# Recognizing a Dehalococcoidia endonuclease domain with an antibody Fv

An arginine on a helix near the target's C-terminus sits between a tyrosine and a glutamate of the starting antibody. The target is a PD(D/E)XK endonuclease domain-containing protein from Dehalococcoidia, and the binder is an Fv with a heavy chain (HC) and a light chain (LC). All structures and binding outcomes here are predicted, not measured.

Target sequence: MNEPDSQQRGLAGEYYVAFCLSRLGYDIGITIGRAKVFDMMATCDTGRTINIQVKSTYHGYDWLVADKFDTSENSIVALVRLGLNPKKQPELYFLSGNCANKLITHKYQNHSPRIGRSSVQKEYMDHDFEIIERILRG

Starting Fv: VH: EVKLEESGGGLVQPGGSMKLSCVASGFHFKNKYMNWVRQSPEKGLEWVAEINSNDNPQGTHYAESVKGRFTISRDDSKSSVYLQMNNLRPEDTGIYYCTRLRSLSFDYWGQGTLVTVSA VL: DIVLTQSPASLAVSLGQRATISCRASESVRFGIKQYMNWFQQKPGQPPKLLIYSASNLASGVPARFSGSGSGTDFSLNIHPMEEDDIAMYFCQQARSRSFTFGGGTKLEIK

Predicted complex (target, then binder):
Amino acid sequence: MNEPDSQQRGLAGEYYVAFCLSRLGYDIGITIGRAKVFDMMATCDTGRTINIQVKSTYHGYDWLVADKFDTSENSIVALVRLGLNPKKQPELYFLSGNCANKLITHKYQNHSPRIGRSSVQKEYMDHDFEIIERILRG
Amino acid sequence: EVKLEESGGGLVQPGGSMKLSCVASGFHFKNKYMNWVRQSPEKGLEWVAEINSNDNPQGTHYAESVKGRFTISRDDSKSSVYLQMNNLRPEDTGIYYCTRLRSLSFDYWGQGTLVTVSA
Amino acid sequence: DIVLTQSPASLAVSLGQRATISCRASESVRFGIKQYMNWFQQKPGQPPKLLIYSASNLASGVPARFSGSGSGTDFSLNIHPMEEDDIAMYFCQQARSRSFTFGGGTKLEIK
Repeated sequence: MNEPDSQQRGLAGEYYVAFCLSRLGYDIGITIGRAKVFDMMATCDTGRTINIQVKSTYHGYDWLVADKFDTSENSIVALVRLGLNPKKQPELYFLSGNCANKLITHKYQNHSPRIGRSSVQKEYMDHDFEIIERILRG
Repeated sequence: EVKLEESGGGLVQPGGSMKLSCVASGFHFKNKYMNWVRQSPEKGLEWVAEINSNDNPQGTHYAESVKGRFTISRDDSKSSVYLQMNNLRPEDTGIYYCTRLRSLSFDYWGQGTLVTVSA
Repeated sequence: DIVLTQSPASLAVSLGQRATISCRASESVRFGIKQYMNWFQQKPGQPPKLLIYSASNLASGVPARFSGSGSGTDFSLNIHPMEEDDIAMYFCQQARSRSFTFGGGTKLEIK
């Protein structure tokens, strides 16, 4: 079996995030279309909503990202690393737009922006979706 | 070991100002939500203010009773959180605790610093 | 704000017996599969200490004789068997809303 391509990785990451949040009781809307700004919305029973952009990698150590993420309170970046073993859970990190922007690096001028896995692990504790709970329960 | 040490309390007249400090150690301070909770015989335990981690710059929230008068801030390089209290009232009297929020629970508390607002 | 009402205000329990403290919220503290009710112990001259988080999870280092239960608006803290070290004030606290609120407290004594 060959490694997943970028479309397959993106799809797998989006479904994994939706799985994790749906089983916690959030209503999830996944966006459809080519020119989307975010990949999904999560809504709670108070009507509060967050917008989630999902970035996925297979087993690499960097996520390729856009120039900058929206820094509004209701904007969240989900970084997914699928891993080589399909029987193990993917890695999932939720970041605010502000935090994600601080982690964006460029290797050289005009190089594609990226976020390094070690930088994410160093800067963030592995909390069970605490940032999303804070925003949606507010 | 997690430690939170408050300072800056004391006696102040109504309308006065005071700044509380809390120094943290024993954990990764910059990615934690920090809070002030106060306690008085009349009102019991009252949440006062919260500051999000510096990873979220829009992260200050206040109880209605102190909104506009109190300002919470943090300095991650000093592992410290502060509470600037202005236009103090007698009902602000109490022991002020610095506390860490994790998984939406206050899992560590300082020993508290007493604030007395008396004419 | 979510108002938390504890009962009883004071409770005396014989050593080895069960102490039960109730907390009622003015509105549900449930979100998803979680119940956002916490319990604290406070001894004289000391800050509160976390005992139970998310209704039923024992905080680190807390003895197994403490347990929590409940859902929605009605919650209980149980201590069994009662020991001298458990003489303290006990508070419930909700984290369902951004404006965290506390119960009025229950004083627990040895009978």

Numbering is sequential along each chain. Binder residues carry HC or LC, and unprefixed residues are the target's.

The arginine is R134, which lies against HC Y33 and forms a salt bridge with HC E50. Its helix also presents E130 to the heavy chain and E133 and R137 chiefly to the light chain. Each candidate is compared with the reference, the best design so far.

## LC Y36→L and LC R98→Y

This candidate's predicted grip on the target neither tightens nor loosens. Leucine cannot keep the hydrogen bond from LC Y36 to E133. In CDR-L3, tyrosine gives up a salt bridge to E73, but removes a positive charge near R134 and hydrogen-bonds to R134 and R137. LC R96 also loses its bonds to D45 and R137. Gains and losses may cancel, and the reference stays.

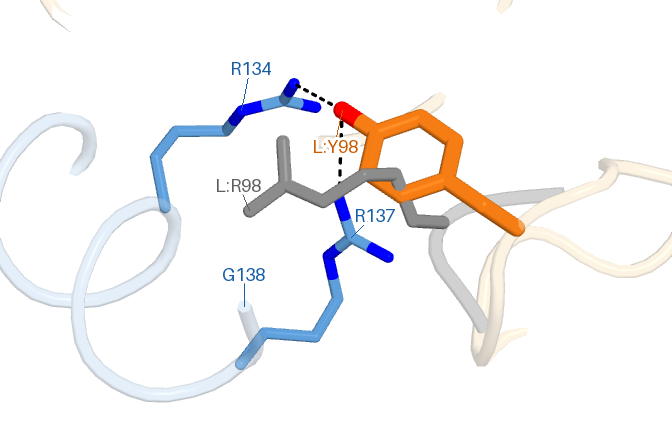
LC R98→Y near R134, R137 and G138, with the old binder laid onto the new pose (old side chain gray, new orange, target residues blue). The close-ups each come from a single predicted structure, whose polar contacts are dashed; a bond that most other predictions lack is treated as absent in the text.

## LC Y36→L and LC R96→Y

Should these mutations be made, recognition is predicted to deteriorate. LC R96 normally pairs with D45 and bonds to the R137 backbone, but the candidate cannot be placed reliably. Since LC Y36→L was tolerated with another partner, suspicion falls on LC R96→Y, or on the absence of compensation from LC Y98.

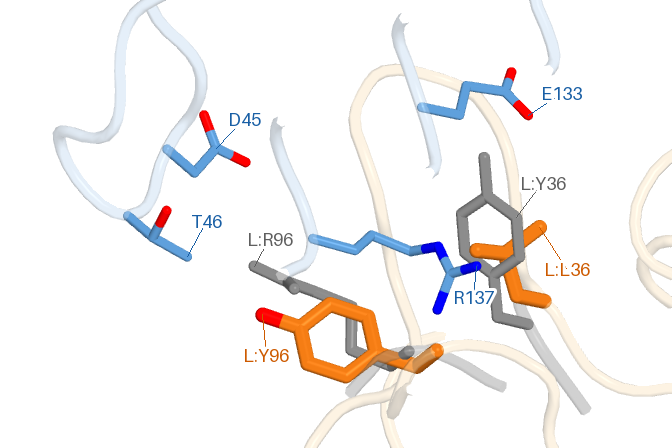
LC R96→Y and LC Y36→L, with D45, T46, E133 and R137.

## HC D55→R

HC D55→R weakens predicted binding. The CDR-H2 aspartate makes backbone hydrogen bonds with S96 and N98 and rests on C99. With arginine, no dependable binding arrangement emerges, suggesting that a long, positive side chain suits this spot poorly.

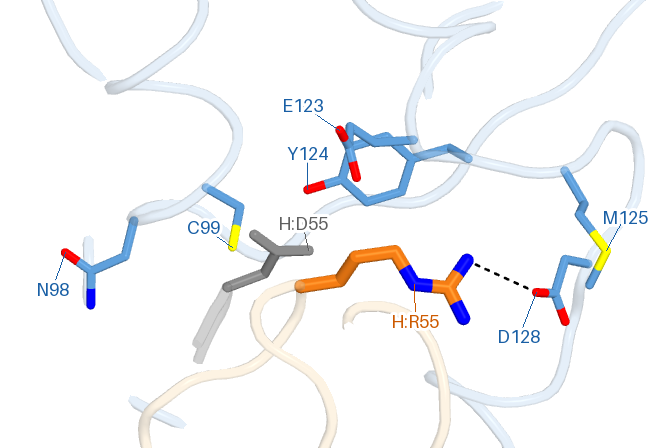
HC D55→R, with N98, C99, E123 and Y124 among the surrounding residues.

## LC F31→S

Following LC F31→S, the target is expected to be bound worse than by the reference. The CDR-L1 phenylalanine lies against Y26, C44, D45 and R137, spanning target loops and the helix. Serine probably offers too little surface to fill that space, and the modelled complex becomes uncertain.

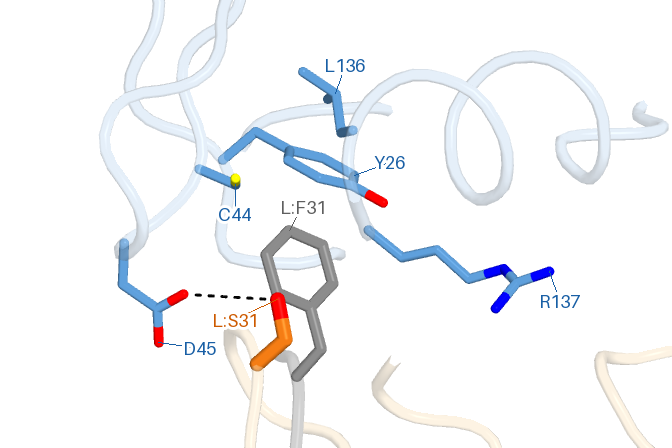
LC F31→S beside Y26, C44, D45 and R137.

## HC K32→L and HC Y33→E

With these CDR-H1 mutations introduced, computed affinity falls sharply. HC K32 only grazes M125, whereas HC Y33 lies against R134. Glutamate might seem a natural partner for arginine, yet no convincing complex forms. Loss of the aromatic ring is the likelier cause, though the pair does not isolate it.

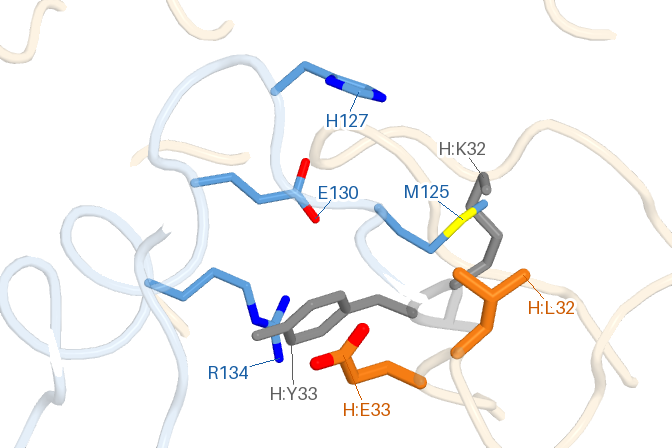
HC Y33→E and HC K32→L near M125, E130 and R134.

## HC R102→Y and LC F31→W

Set against the reference, this candidate is a weaker predicted binder. HC R102 only brushes E130, while LC F31 is closely surrounded. Tryptophan may be too bulky there, or losing a positive charge near E130 may matter. Without a trustworthy model of the complex, the cause remains open.

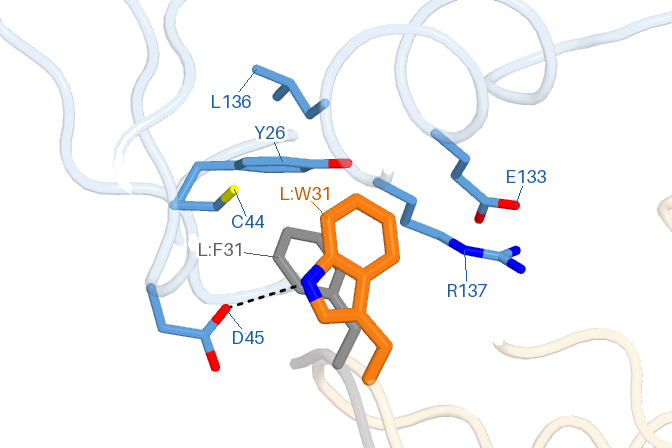
LC F31→W beside Y26, C44, D45 and R137.

## HC N56→T and LC A95→Y

The modelled grip of this candidate is about unchanged. Threonine loses the faint contact of HC N56 with N98. LC Y95 keeps the backbone hydrogen bond to R137, an interaction that needs no particular side chain. LC R96 loses its bond to R137 without evident cost, and the reference is kept.

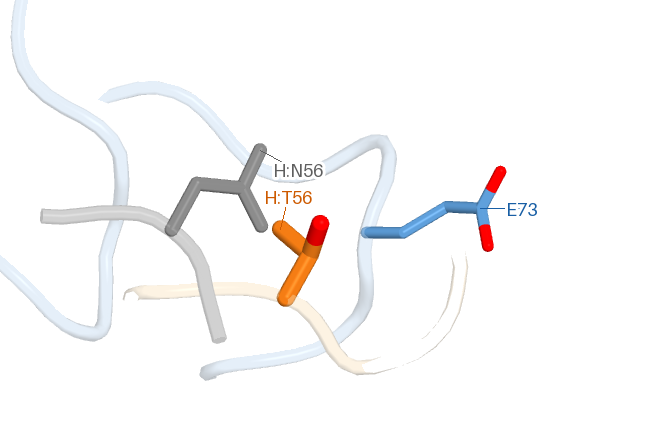
HC N56→T, shown with E73.

## HC N56→I and HC L101→N

Should this pair be introduced, recognition is predicted to improve. HC I56 lightly touches S96, N98, C99 and I131, where asparagine reached only N98. In CDR-H3, a leucine that skimmed E130 and R134 becomes an asparagine hydrogen-bonded to R134, and HC Y33 now also lies against E130. An amide plausibly suits this charged patch better than a hydrocarbon, but either mutation could contribute. The candidate becomes the reference.

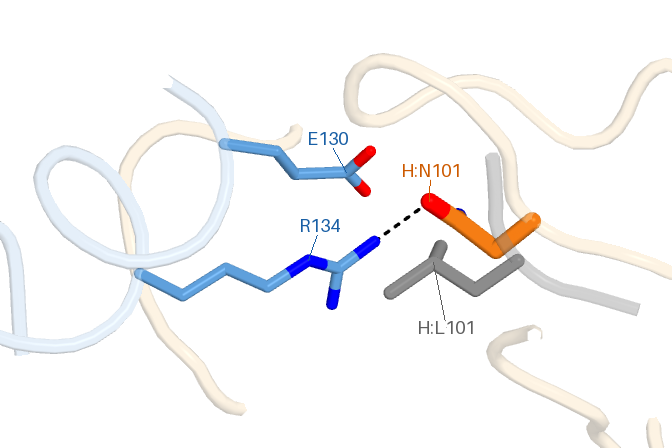
HC L101→N next to E130 and R134.

## HC Y33→R

HC Y33→R greatly weakens predicted binding. It removes the ring covering E130 and R134, and the candidate has no well-defined placement. Both charges have now fared badly here, which suggests that the flat aromatic face is what matters, perhaps as a surface for the guanidinium group of R134.

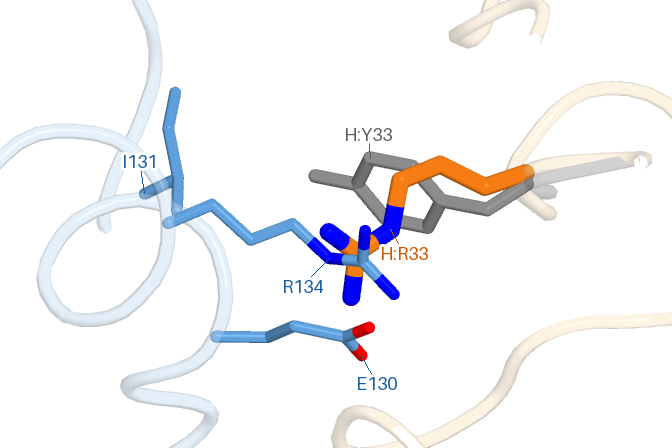
HC Y33→R laid onto the earlier design's pose, with E130, I131 and R134.

## HC H28→T

Following HC H28→T, the target is expected to be bound about as well as by the reference. Histidine just reaches K122 and E123, and threonine makes no lasting contact. Farther away, HC Q58 loses a hydrogen bond to E73. Both contacts appear dispensable, and the mutation is not carried forward.

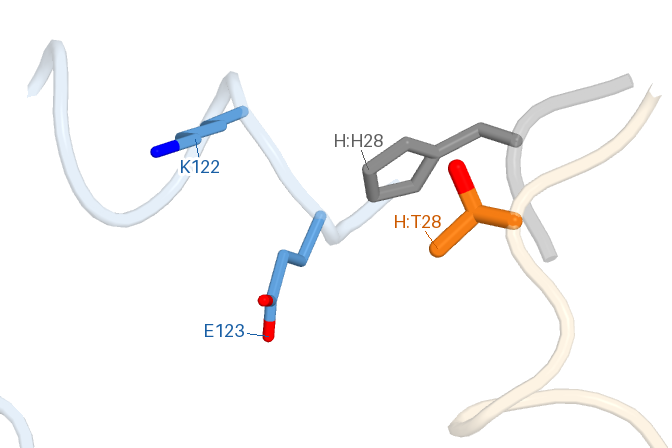
HC H28→T near K122 and E123.

## LC F100→Y

With LC F100→Y introduced, computed affinity rises. The CDR-L3 phenylalanine only grazes R137, whereas tyrosine hydrogen-bonds to R134. The added hydroxyl probably explains the gain, giving that arginine another polar partner while preserving the ring. The bond from HC Q58 to E73 again disappears. This candidate is the new reference.

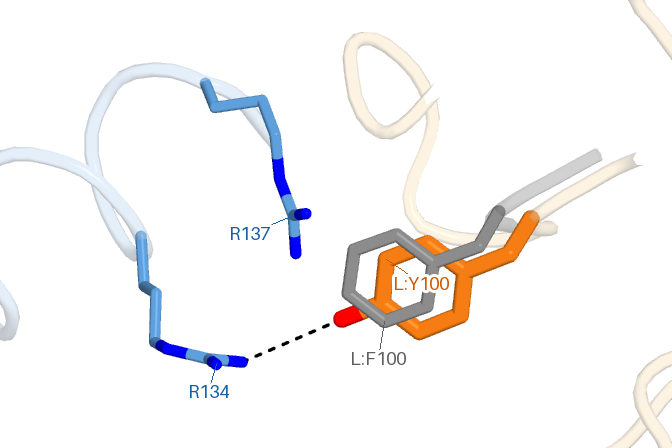
LC F100→Y beside R134 and R137.

## HC H28→R and LC A95→E

Against the reference, this candidate is predicted to be the weaker binder. HC R28 trades packing on E123 for a hydrogen bond to the K122 backbone, and LC E95 retains the backbone bond to R137. Elsewhere, LC Y100 loses its bond to R134, HC Y33 leaves E130, and HC D55 loses its bond to N98. These indirect losses may outweigh the new contact.

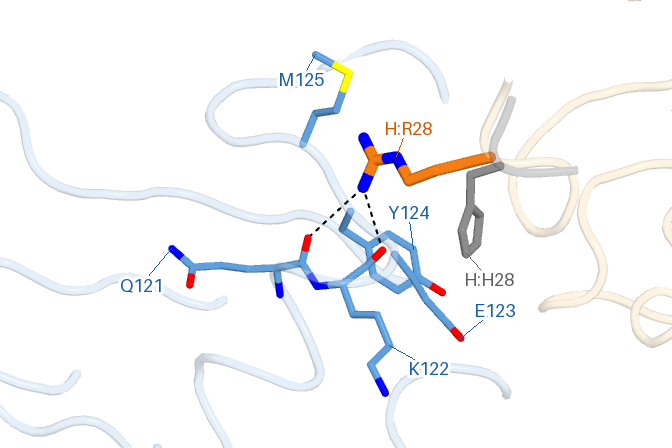
HC H28→R with K122, E123 and neighboring residues.

## HC R102→L and LC S97→N

The predicted grip of this candidate loosens. Leucine still brushes E130 but no longer M125. LC N97 gains a backbone hydrogen bond to R137, which serine scarcely reached, while LC R30 loses a salt bridge to D45. Both candidates lacking HC R102 fare worse, hinting that its charge helps, although each carries a second mutation.

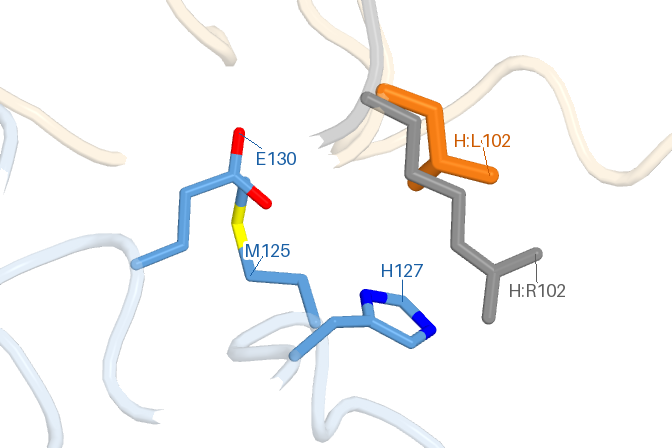
HC R102→L near M125, H127 and E130.

## LC K34→V and LC R98→S

Should both mutations be made, recognition is expected to deteriorate. Valine abolishes the salt bridge from LC K34 to E133. Serine removes a positive charge near R137 but also loses close packing on G138, with none of the hydrogen bonds that tyrosine made here. The lost salt bridge is a plausible, though unisolated, cause.

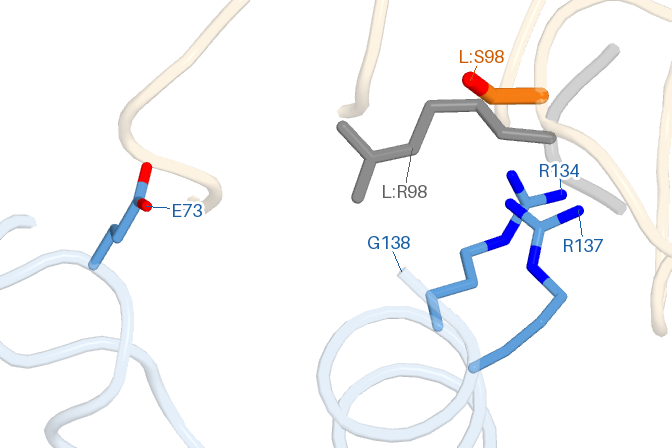
LC R98→S with E73, R134, R137 and G138.

## LC I33→V and LC R96→L

Together these mutations weaken predicted binding. The shorter valine only skims L24, on which isoleucine rested, and leucine loses the hydrogen bond from LC R96 to the R137 backbone. LC F31 also withdraws from L136 and R137. Since other candidates lose that hydrogen bond harmlessly, looser CDR-L1 packing may matter more.

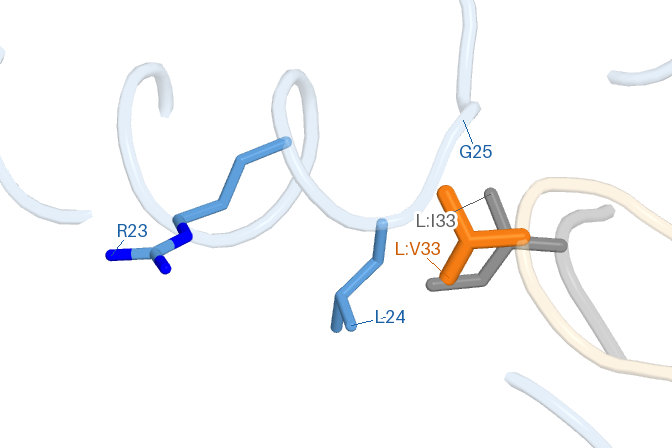
LC I33→V beside R23, L24 and G25.

## HC D55→E and HC S103→T

Following these mutations, the target is predicted to be bound better than by the reference. HC E55 keeps the negative charge and the contact with C99, though not the backbone bond to N98. HC T103 keeps the backbone hydrogen bond to E130 and adds packing against it, presumably through its extra methyl group. That may be the source of the gain, but the mutations are not tested separately. Both are retained.

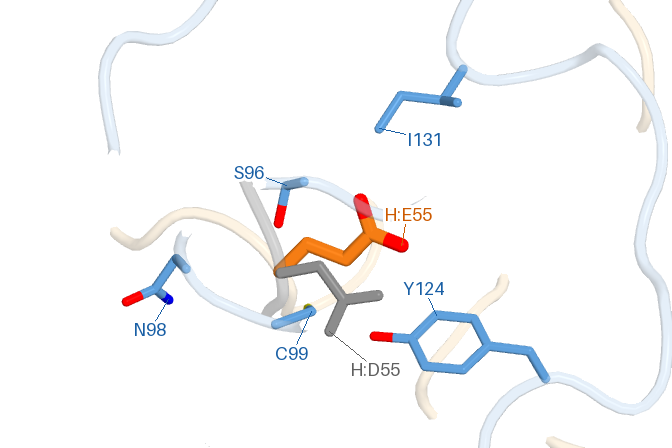
HC D55→E near S96, N98, C99 and I131.

## The resulting Fv

The best design carries HC D55→E, HC N56→I, HC L101→N, HC S103→T and LC F100→Y. It is predicted to bind far better than the starting Fv, with a confidently modelled interface.

Final Fv: VH: EVKLEESGGGLVQPGGSMKLSCVASGFHFKNKYMNWVRQSPEKGLEWVAEINSNEIPQGTHYAESVKGRFTISRDDSKSSVYLQMNNLRPEDTGIYYCTRNRTLSFDYWGQGTLVTVSA VL: DIVLTQSPASLAVSLGQRATISCRASESVRFGIKQYMNWFQQKPGQPPKLLIYSASNLASGVPARFSGSGSGTDFSLNIHPMEEDDIAMYFCQQARSRSYTFGGGTKLEIK

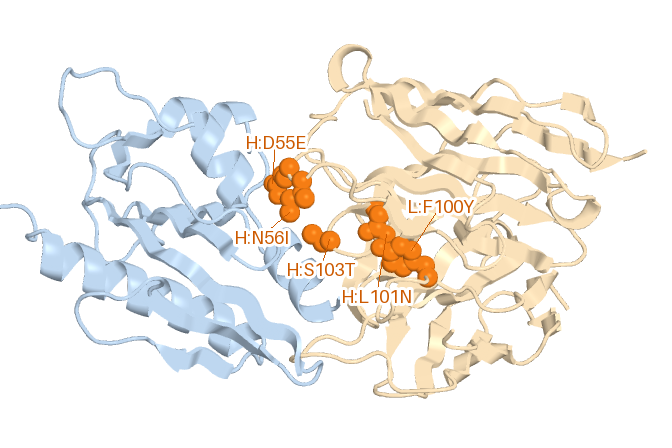
The final complex, with the target pale blue, the binder pale orange and side chains that differ from the start as orange spheres.

## What the target asks of a binder

The predictions favor surrounding R134 with complementary groups: an aromatic ring at HC Y33, a carboxylate at HC E50, and neutral hydrogen-bonding partners at HC N101 and LC Y100. The last also engages R137. Along the same helix, HC T103 fits against E130, and LC K34 and LC Y36 meet E133, although LC Y36 can be replaced in at least one context.

Beside the helix, the models favor phenylalanine at LC 31 and, less certainly, isoleucine at LC 33 against L24. They also favor an acidic side chain at HC 55, with isoleucine next to it. Positive residues supply salt bridges around the site: HC K30 to E123, HC R102 to D128 and LC R30 to D45.

The clearest things to avoid are a charged replacement for HC Y33, a small polar residue at LC 31 and arginine at HC 55. Evidence from paired mutations also cautions against enlarging LC F31 or removing LC K34, LC R96 or HC R102. Here the predicted gains come from side chains of similar size that add a hydrogen bond or a little packing while leaving the aromatic contacts in place.